Engineer: The target is a bacterial UPF0033 domain-containing protein: MADKTLDVCGEVCPMPVLRTKRALEEMKAGKTLEVIVDYPPSKENVRRLALSEGNEVLEVKEEGNLIKILIRKR

The starting antibody Fv, numbered sequentially along its heavy (H:) and light (L:) chains, is: VH: QITLKESGPTLVKPTQTLTLTCTVSGFSLTSYDVNWIRQPPGKALEWLGVILYDDEKYYNAAFMSRLTITKDNSKNQVVLTMNNMDPVDTATYYCARETRLEFGMQLAYWGQGTLVTVSS VL: DIQMTQSPSSLSASVGDRVTITCKASQDIFKFLAWYQQKPGKAPKLLIYDASKRHTGVPDRFSGSGYGTDFTFTISSLQPEDIATYFCQQTLDVQATFGQGTKLEIK

Computed backbone of the complex, before any changes:
Amino acid sequence: MADKTLDVCGEVCPMPVLRTKRALEEMKAGKTLEVIVDYPPSKENVRRLALSEGNEVLEVKEEGNLIKILIRKR
Amino acid sequence: QITLKESGPTLVKPTQTLTLTCTVSGFSLTSYDVNWIRQPPGKALEWLGVILYDDEKYYNAAFMSRLTITKDNSKNQVVLTMNNMDPVDTATYYCARETRLEFGMQLAYWGQGTLVTVSS
Amino acid sequence: DIQMTQSPSSLSASVGDRVTITCKASQDIFKFLAWYQQKPGKAPKLLIYDASKRHTGVPDRFSGSGYGTDFTFTISSLQPEDIATYFCQQTLDVQATFGQGTKLEIK
């Protein structure tokens, strides 16, 4: 279970990335964030944003039309 | 050494289907994404689409009704198919790979390009 | 999608001049901007990524800066071999978009 969940379904670029960035900025190192998207380009964009800022992507999981990206704040 | 090379017809008649093959070397298609970009003579670069390492595909909305990108990982080939060609589609077509450095989508490796002319 | 607007569309300068090209994104792209050089008849060459990082083998006279929506590319001392068209690209969205280009000529 992630420490925090961010549901950005229904949003398109750049909103999922912006909201993920804001959520991670508010979190302490070591905590986990689950980002839920339903817009396919957001999967790759969110993953790349998290990694480019030094965070860790632990899992990317597809459940129906939802994509869940688990990130650990570094 | 990382290389990409476009191959296919250089002359296509209006309404015909264009098929271009990008043959890659020095990396695995299961690990890297390949983009298609075109450039009409004297004009700006125009991104067409990408096929990701995991077979996900994204297309430029302006072309998605007539554009297909596929790949064969074992043959190191990425294939662009574009239906219903028109003279305005005359351009140099490139395939390109991102660096995965710093995880941006910057394109460090480009093929030499192939000019495709669409005329009667 | 994210539109990229370059300025100027063309530019003439003398050898040794400092050259500045700008690129504006329609949305916040953070640091995710690349600059390319394209010589006539050739594929683009990546010069700068992440707004300010020089790609391997790129001379020190090429630099970039910016964050958010406003980005600048600079050639500190123009050389004859720098005649080319220069493009920016946002690298945030997997659906790439390019600036329209800046054609650089020597006076």

Analyst: All the structures and binding outcomes here come from computation, and none has been measured.

Engineer: What does H:Phe103Val/H:Met105Trp/L:Phe32Val do to the starting design?

Analyst: It gives a predicted loss. Originally, H:Phe103 and H:Met105 lie against the target's Arg48, and L:Phe32 against its Leu49. The variant cannot be placed reliably, so its contacts are unknown. The start remains the baseline.

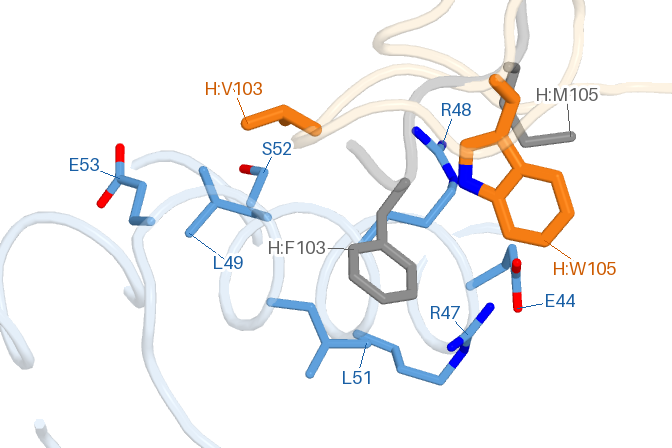
H:Phe103Val/H:Met105Trp is overlaid on the earlier pose near target Arg48 and Leu49, with old side chains gray, new ones orange and target residues blue. In every panel, a dashed line is a polar contact in that particular model; the discussion ignores those that don't recur across predictions.

Engineer: How about H:Tyr58Trp/L:Lys31Tyr?

Analyst: Also a predicted loss. H:Tyr58 rests on target Pro40 and Pro41 and hydrogen-bonds to the Pro40 backbone, while L:Lys31 only grazes target Ser52. The new pose is too uncertain to show which replacement is responsible.

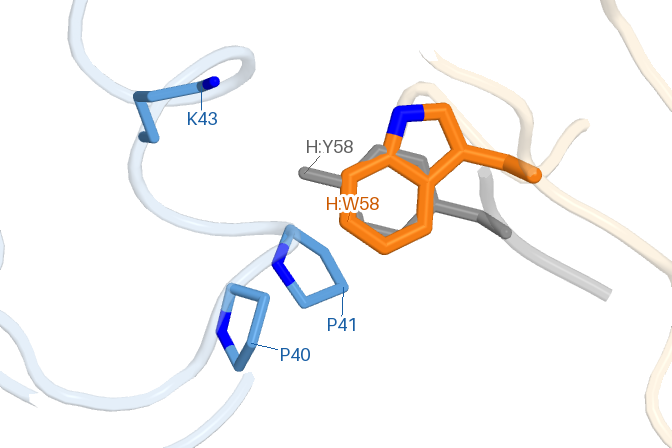
H:Tyr58Trp is shown with target Pro40, Pro41 and Lys43.

Engineer: What happens with H:Gly104Tyr/L:Phe32Val?

Analyst: A large predicted gain makes this the baseline. In CDR-H3, glycine hardly reaches target Arg48, whereas tyrosine lies against Arg48 and Ser52 and hydrogen-bonds to the serine. L:Val32 gives up the contact with target Leu49, and H:Tyr58 loses its backbone bond. The added ring plausibly outweighs these costs by covering more of the helix, though neither replacement is isolated.

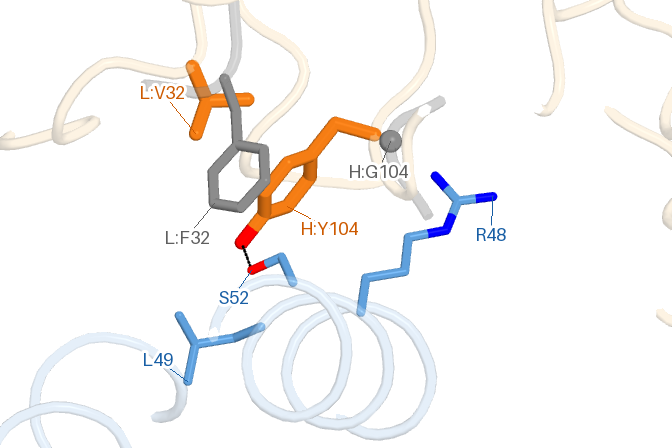
H:Gly104Tyr/L:Phe32Val appears beside target Arg48, Leu49 and Ser52.

Engineer: From there, what about H:Met105Trp/L:Phe30Leu/L:Asp93Leu?

Analyst: That is a predicted gain, and all three carry forward. H:Trp105 meets target Arg48 and Leu51, where methionine only skims Arg48. L:Leu30 keeps target Leu18 and Lys21 but releases Val17. In CDR-L3, L:Leu93 trades a hydrogen bond to target Asn45 for packing across Cys13, Pro14 and Asn45. H:Tyr58 regains its backbone bond, while H:Tyr104 loses its packing. Broader nonpolar contact at H:105 and L:93 may contribute.

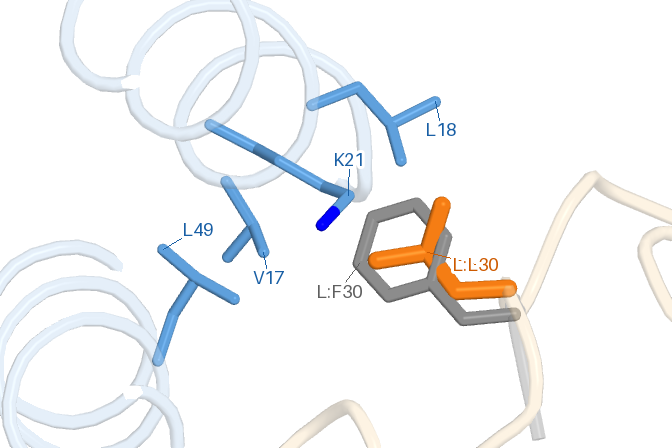
L:Phe30Leu is drawn with target Val17, Leu18 and Lys21.

Engineer: How does H:Glu102Leu/L:Leu30Phe fare?

Analyst: It brings a large predicted loss. H:Glu102 brushes target Leu51, and leucine finds no lasting partner. Either residue at L:30 contacts target Leu18 and Lys21. Elsewhere, H:Tyr58 loses packing with target Pro40, and L:Asp28 with Leu18. These modest changes do not readily explain the size of the loss.

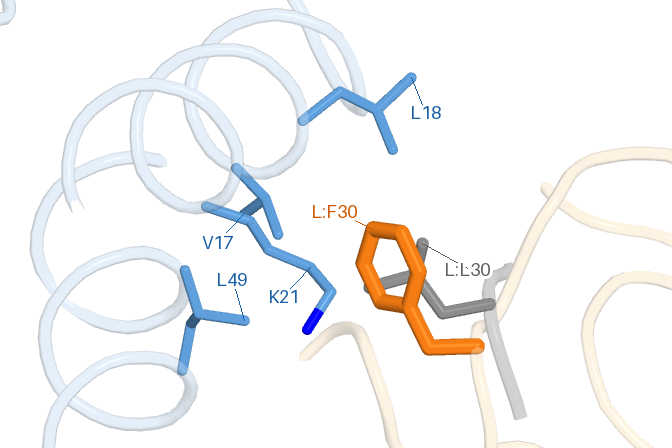
L:Leu30Phe is shown near target Val17, Leu18 and Lys21.

Engineer: And H:Glu56Trp/H:Trp105Glu/L:Gln27Leu?

Analyst: The predicted loss is large. H:Trp56 exchanges a salt bridge to target Lys43 for contact with Pro40, Lys43, Glu62 and Ile67. H:Glu105 keeps target Arg48 but drops Leu51, and L:27 stays on target Pro14. The pose shifts, and H:Asp33 loses its salt bridge to target Arg48. The new packing apparently cannot make up for the disruption.

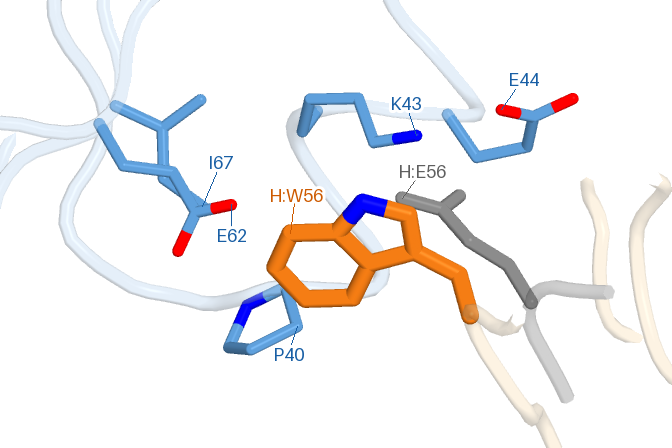
H:Glu56Trp sits among target Pro40, Lys43, Glu62 and Ile67.

Engineer: What comes of H:Asp33Asn/H:Tyr58His?

Analyst: Another large predicted loss. Neutral H:Asn33 cannot keep the salt bridge to target Arg48, although H:Glu98 forms one instead. H:His58 still meets target Pro40 and Pro41, but lacks tyrosine's contact with Glu44 and its hydrogen bonds to Lys43 and the Pro40 backbone. Either replacement could be costly.

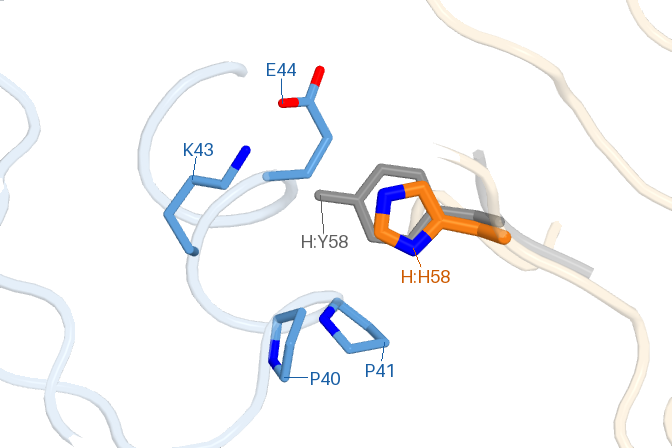
H:Tyr58His is pictured with target Pro40, Pro41, Lys43 and Glu44.

Engineer: Where does H:Tyr58Asn/H:Phe103Tyr/L:Leu30Ile land?

Analyst: Well below the baseline, a large predicted loss. Small H:Asn58 retains only a glancing contact with target Pro41. H:Tyr103 keeps target Leu51 but loses Ser52, and L:Ile30 moves from target Leu18 and Lys21 to Lys21 and Glu53. L:Val94 and L:Gln95 also leave Pro41, so uncovering the target's prolines may be part of the cost.

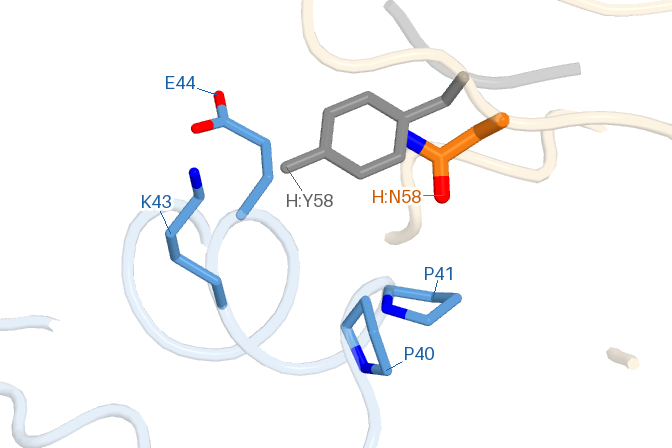
H:Tyr58Asn appears with target Pro40, Pro41, Lys43 and Glu44.

Engineer: What about H:Tyr58Phe/H:Glu102Asp/L:Leu92Gln?

Analyst: This design shows a large predicted loss. It removes the hydrogen-bonding hydroxyl at H:58, shortens the acid near target Leu51, and puts a polar amide where L:Leu92 meets target Val17. Any of these might matter, but without a dependable pose the cause stays open.

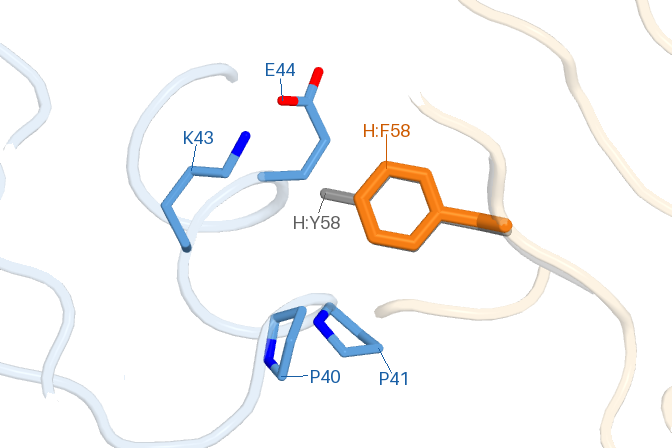
H:Tyr58Phe is overlaid on the earlier pose beside target Pro40, Pro41 and Lys43.

Engineer: And H:Tyr53Gln/H:Phe103Gln/L:Val32Phe?

Analyst: A predicted gain, so it becomes the baseline. Restored L:Phe32 reaches target Leu49 and Ser52, where valine has no stable contact. H:Gln53 gives up a faint touch on target Arg47, and H:Gln103 only grazes Ser52, where phenylalanine covers Leu51 and Ser52. Meanwhile H:Glu102 gains a salt bridge to target Arg47, L:Gln95 a hydrogen bond to Asn45, and L:Ile2 a contact with Pro14. The benefit may come from both the ring and these indirect adjustments.

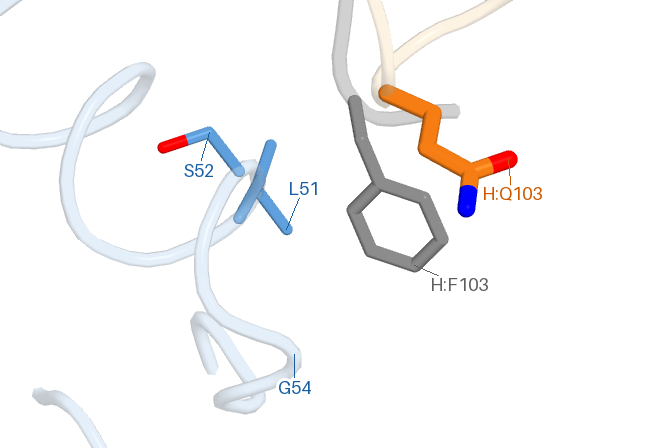
H:Phe103Gln is drawn near target Leu51, Ser52 and Gly54.

Engineer: How does H:Trp105Asp/L:Asp28Trp compare?

Analyst: It comes out as a predicted loss. H:Asp105 scarcely reaches target Arg48, while L:28 contacts target Leu18 either way. H:Glu102 loses target Arg47 and Leu51, and H:Tyr58 loses its backbone bond. An opposite charge near an arginine does not guarantee a salt bridge, and tryptophan's broad face may suit this spot better.

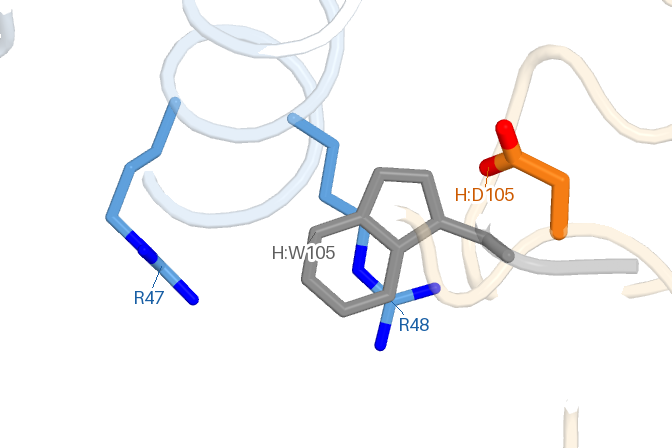
H:Trp105Asp is shown beside target Arg47 and Arg48.

Engineer: What does H:Glu56Lys/H:Tyr58Leu/L:Phe32Met give?

Analyst: Predicted binding is essentially unchanged, and the baseline stays. The charge reversal at H:56 switches its salt bridge from target Lys43 to Glu62 and removes an acid from beside Glu44. H:Leu58 keeps contact with target Pro40, Pro41 and Glu44 without tyrosine's hydrogen bonds, while L:Met32 only skims Leu49 and Ser52. Either those bonds are dispensable or the replacements offset one another.

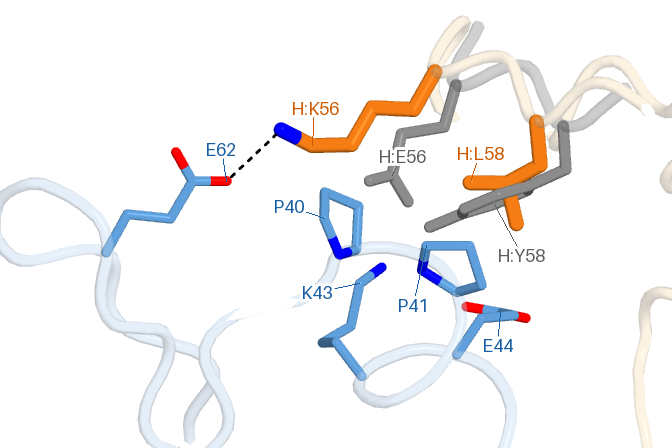
H:Tyr58Leu/H:Glu56Lys appears with target Pro40, Pro41, Lys43, Glu44 and Glu62.

Engineer: How about H:Glu102Tyr/L:Asp28Met/L:Val94Asp?

Analyst: The result is a large predicted loss, with no trustworthy pose. In the baseline, H:Glu102 pairs with target Arg47, L:Asp28 meets Leu18, and L:Val94 lies against Glu44 and Arg48, with a backbone hydrogen bond to Asn45. Removing a salt bridge and placing an acid beside target Glu44 are both plausible penalties.

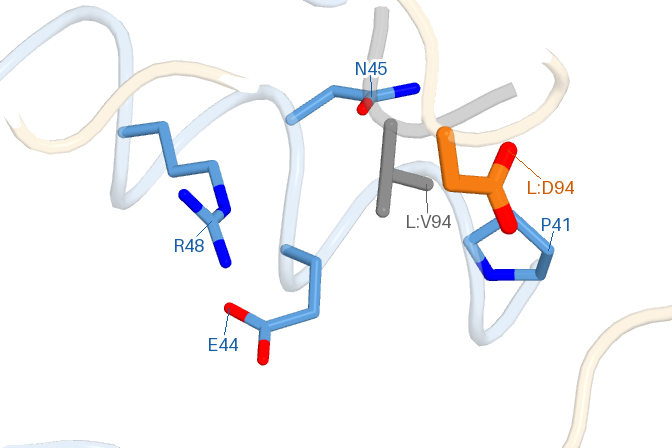
L:Val94Asp is pictured among target Pro41, Glu44, Asn45 and Arg48.

Engineer: What follows from H:Gln103Thr/H:Trp105Tyr/L:Gln95Trp?

Analyst: A predicted loss. H:103 still grazes target Ser52, and H:105 still rests on Arg48. L:Trp95 reaches target Cys13 and Pro41 but forfeits the Asn45 hydrogen bond, and L:Leu93 loses target Pro14. The bulky ring may disturb how CDR-L3 sits.

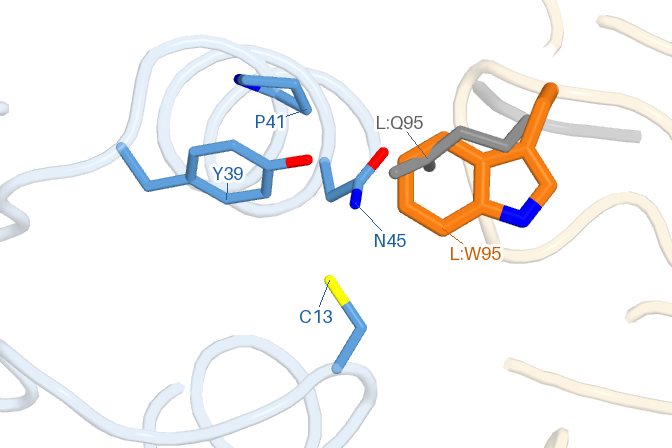
L:Gln95Trp is drawn with target Cys13, Tyr39, Pro41 and Asn45.

Engineer: And H:Glu102Ile/H:Trp105Tyr/L:Gln27Met?

Analyst: That too is a predicted loss. H:Ile102 loses the salt bridge to target Arg47 and makes only faint contacts. H:Tyr105 keeps target Arg48 and adds a hydrogen bond to Glu44, while L:Met27 stays on Pro14. L:Phe32 leaves target Leu49 and Ser52, and H:Tyr58 loses its bond to Lys43. The new bond seems insufficient compensation.

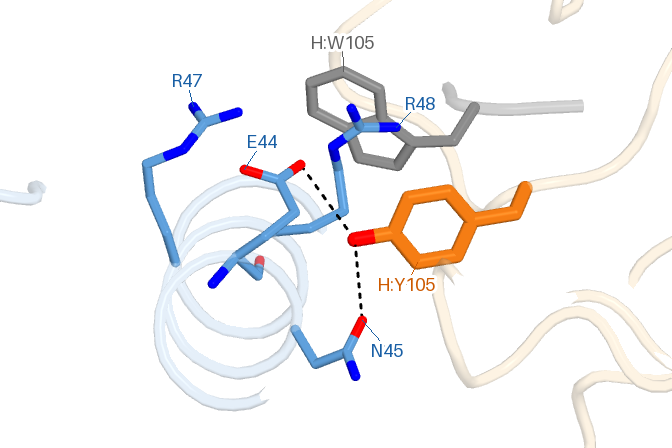
H:Trp105Tyr sits near target Glu44, Asn45, Arg47 and Arg48.

Engineer: How does L:Leu30Ile/L:Leu93His/L:Gln95Tyr do?

Analyst: The prediction is a loss. L:Ile30 preserves contact with target Leu18 and Lys21. L:His93 keeps target Cys13 and hydrogen-bonds to Asn45 but leaves Pro14, while L:Tyr95 swaps its Asn45 bond for contact with Pro41. H:Leu52 also loses target Glu44, and L:Val94 loses Arg48, suggesting a looser fit.

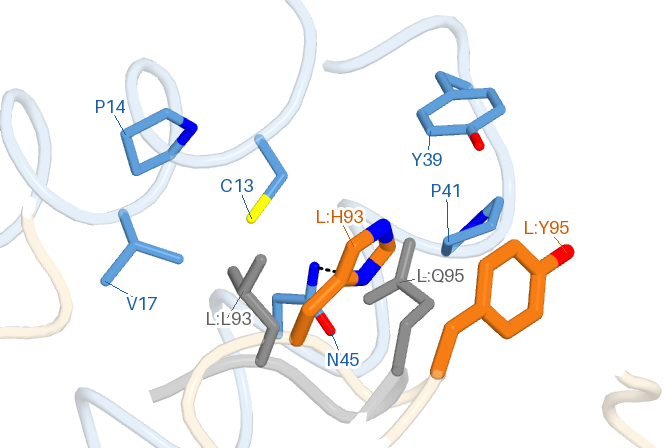
L:Leu93His/L:Gln95Tyr is shown with target Cys13, Pro14, Pro41 and Asn45.

Engineer: What about H:Glu56Asp/L:Leu30Ile/L:Gln95Tyr?

Analyst: It yields a predicted loss. H:Asp56 keeps the salt bridge to target Lys43 and no longer crowds Glu44, and L:Ile30 retains Leu18 and Lys21. L:Tyr95 again trades the bond to target Asn45 for contact with Pro41. That recurring trade is a reasonable suspect, though it never occurs alone.

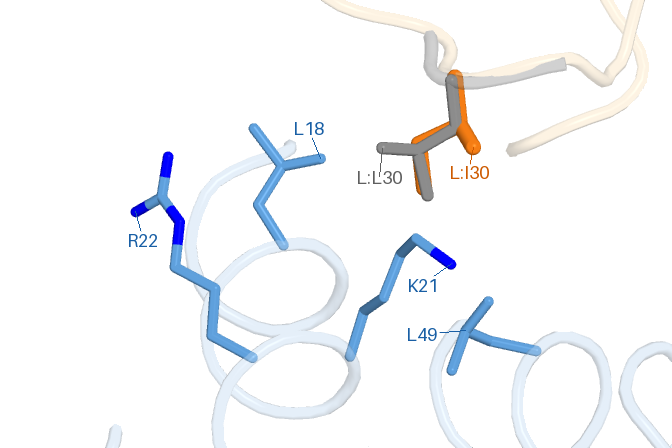
L:Leu30Ile appears beside target Leu18, Lys21 and Arg22.

Engineer: Which design is best overall?

Analyst: The baseline reached with H:Tyr53Gln/H:Phe103Gln/L:Val32Phe, a large predicted gain over the start with a confidently modelled interface. Its net replacements are H:Tyr53Gln/H:Phe103Gln/H:Gly104Tyr/H:Met105Trp/L:Phe30Leu/L:Asp93Leu.

Its sequence is: VH: QITLKESGPTLVKPTQTLTLTCTVSGFSLTSYDVNWIRQPPGKALEWLGVILQDDEKYYNAAFMSRLTITKDNSKNQVVLTMNNMDPVDTATYYCARETRLEQYWQLAYWGQGTLVTVSS VL: DIQMTQSPSSLSASVGDRVTITCKASQDILKFLAWYQQKPGKAPKLLIYDASKRHTGVPDRFSGSGYGTDFTFTISSLQPEDIATYFCQQTLLVQATFGQGTKLEIK

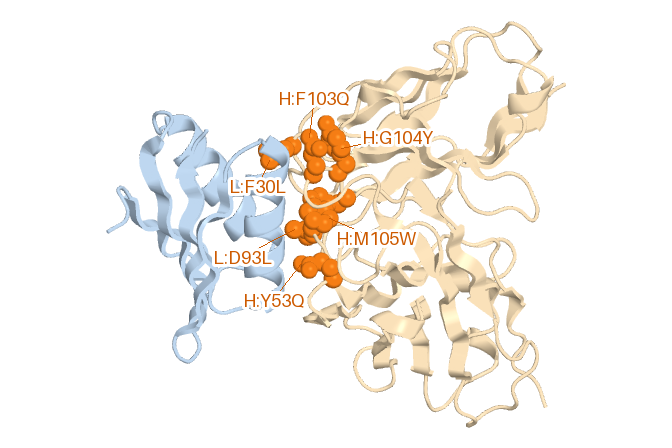
The whole final complex shows the target in pale blue and the binder in pale orange, with side chains that differ from the start as orange spheres.

Engineer: What does this target want from a binder?

Analyst: The predictions favor acids paired with its basic helix residues: H:Asp33 with Arg48, H:Glu102 with Arg47, and H:Glu56 with Lys43, although lysine at H:56 can pair with target Glu62 instead. They favor a broad ring, H:Trp105, against target Arg48, and a side chain at H:58 that covers target Pro40, Pro41 and Glu44, as tyrosine and leucine do. H:Tyr104 arrives with the largest gain, though it is not among the main final contacts.

On the light chain, they favor nonpolar side chains: L:Leu30 on target Leu18 and Lys21, L:Phe32 on Leu49, L:Leu92 on Val17, and L:Leu93 on Cys13 and Pro14. Target Asn45 takes hydrogen bonds from L:Gln95 and the L:Val94 backbone.

They disfavor acids at H:105 or L:94, aromatic rings at L:95, and replacing H:Glu102. Because every design combines replacements, each of these preferences is an inference.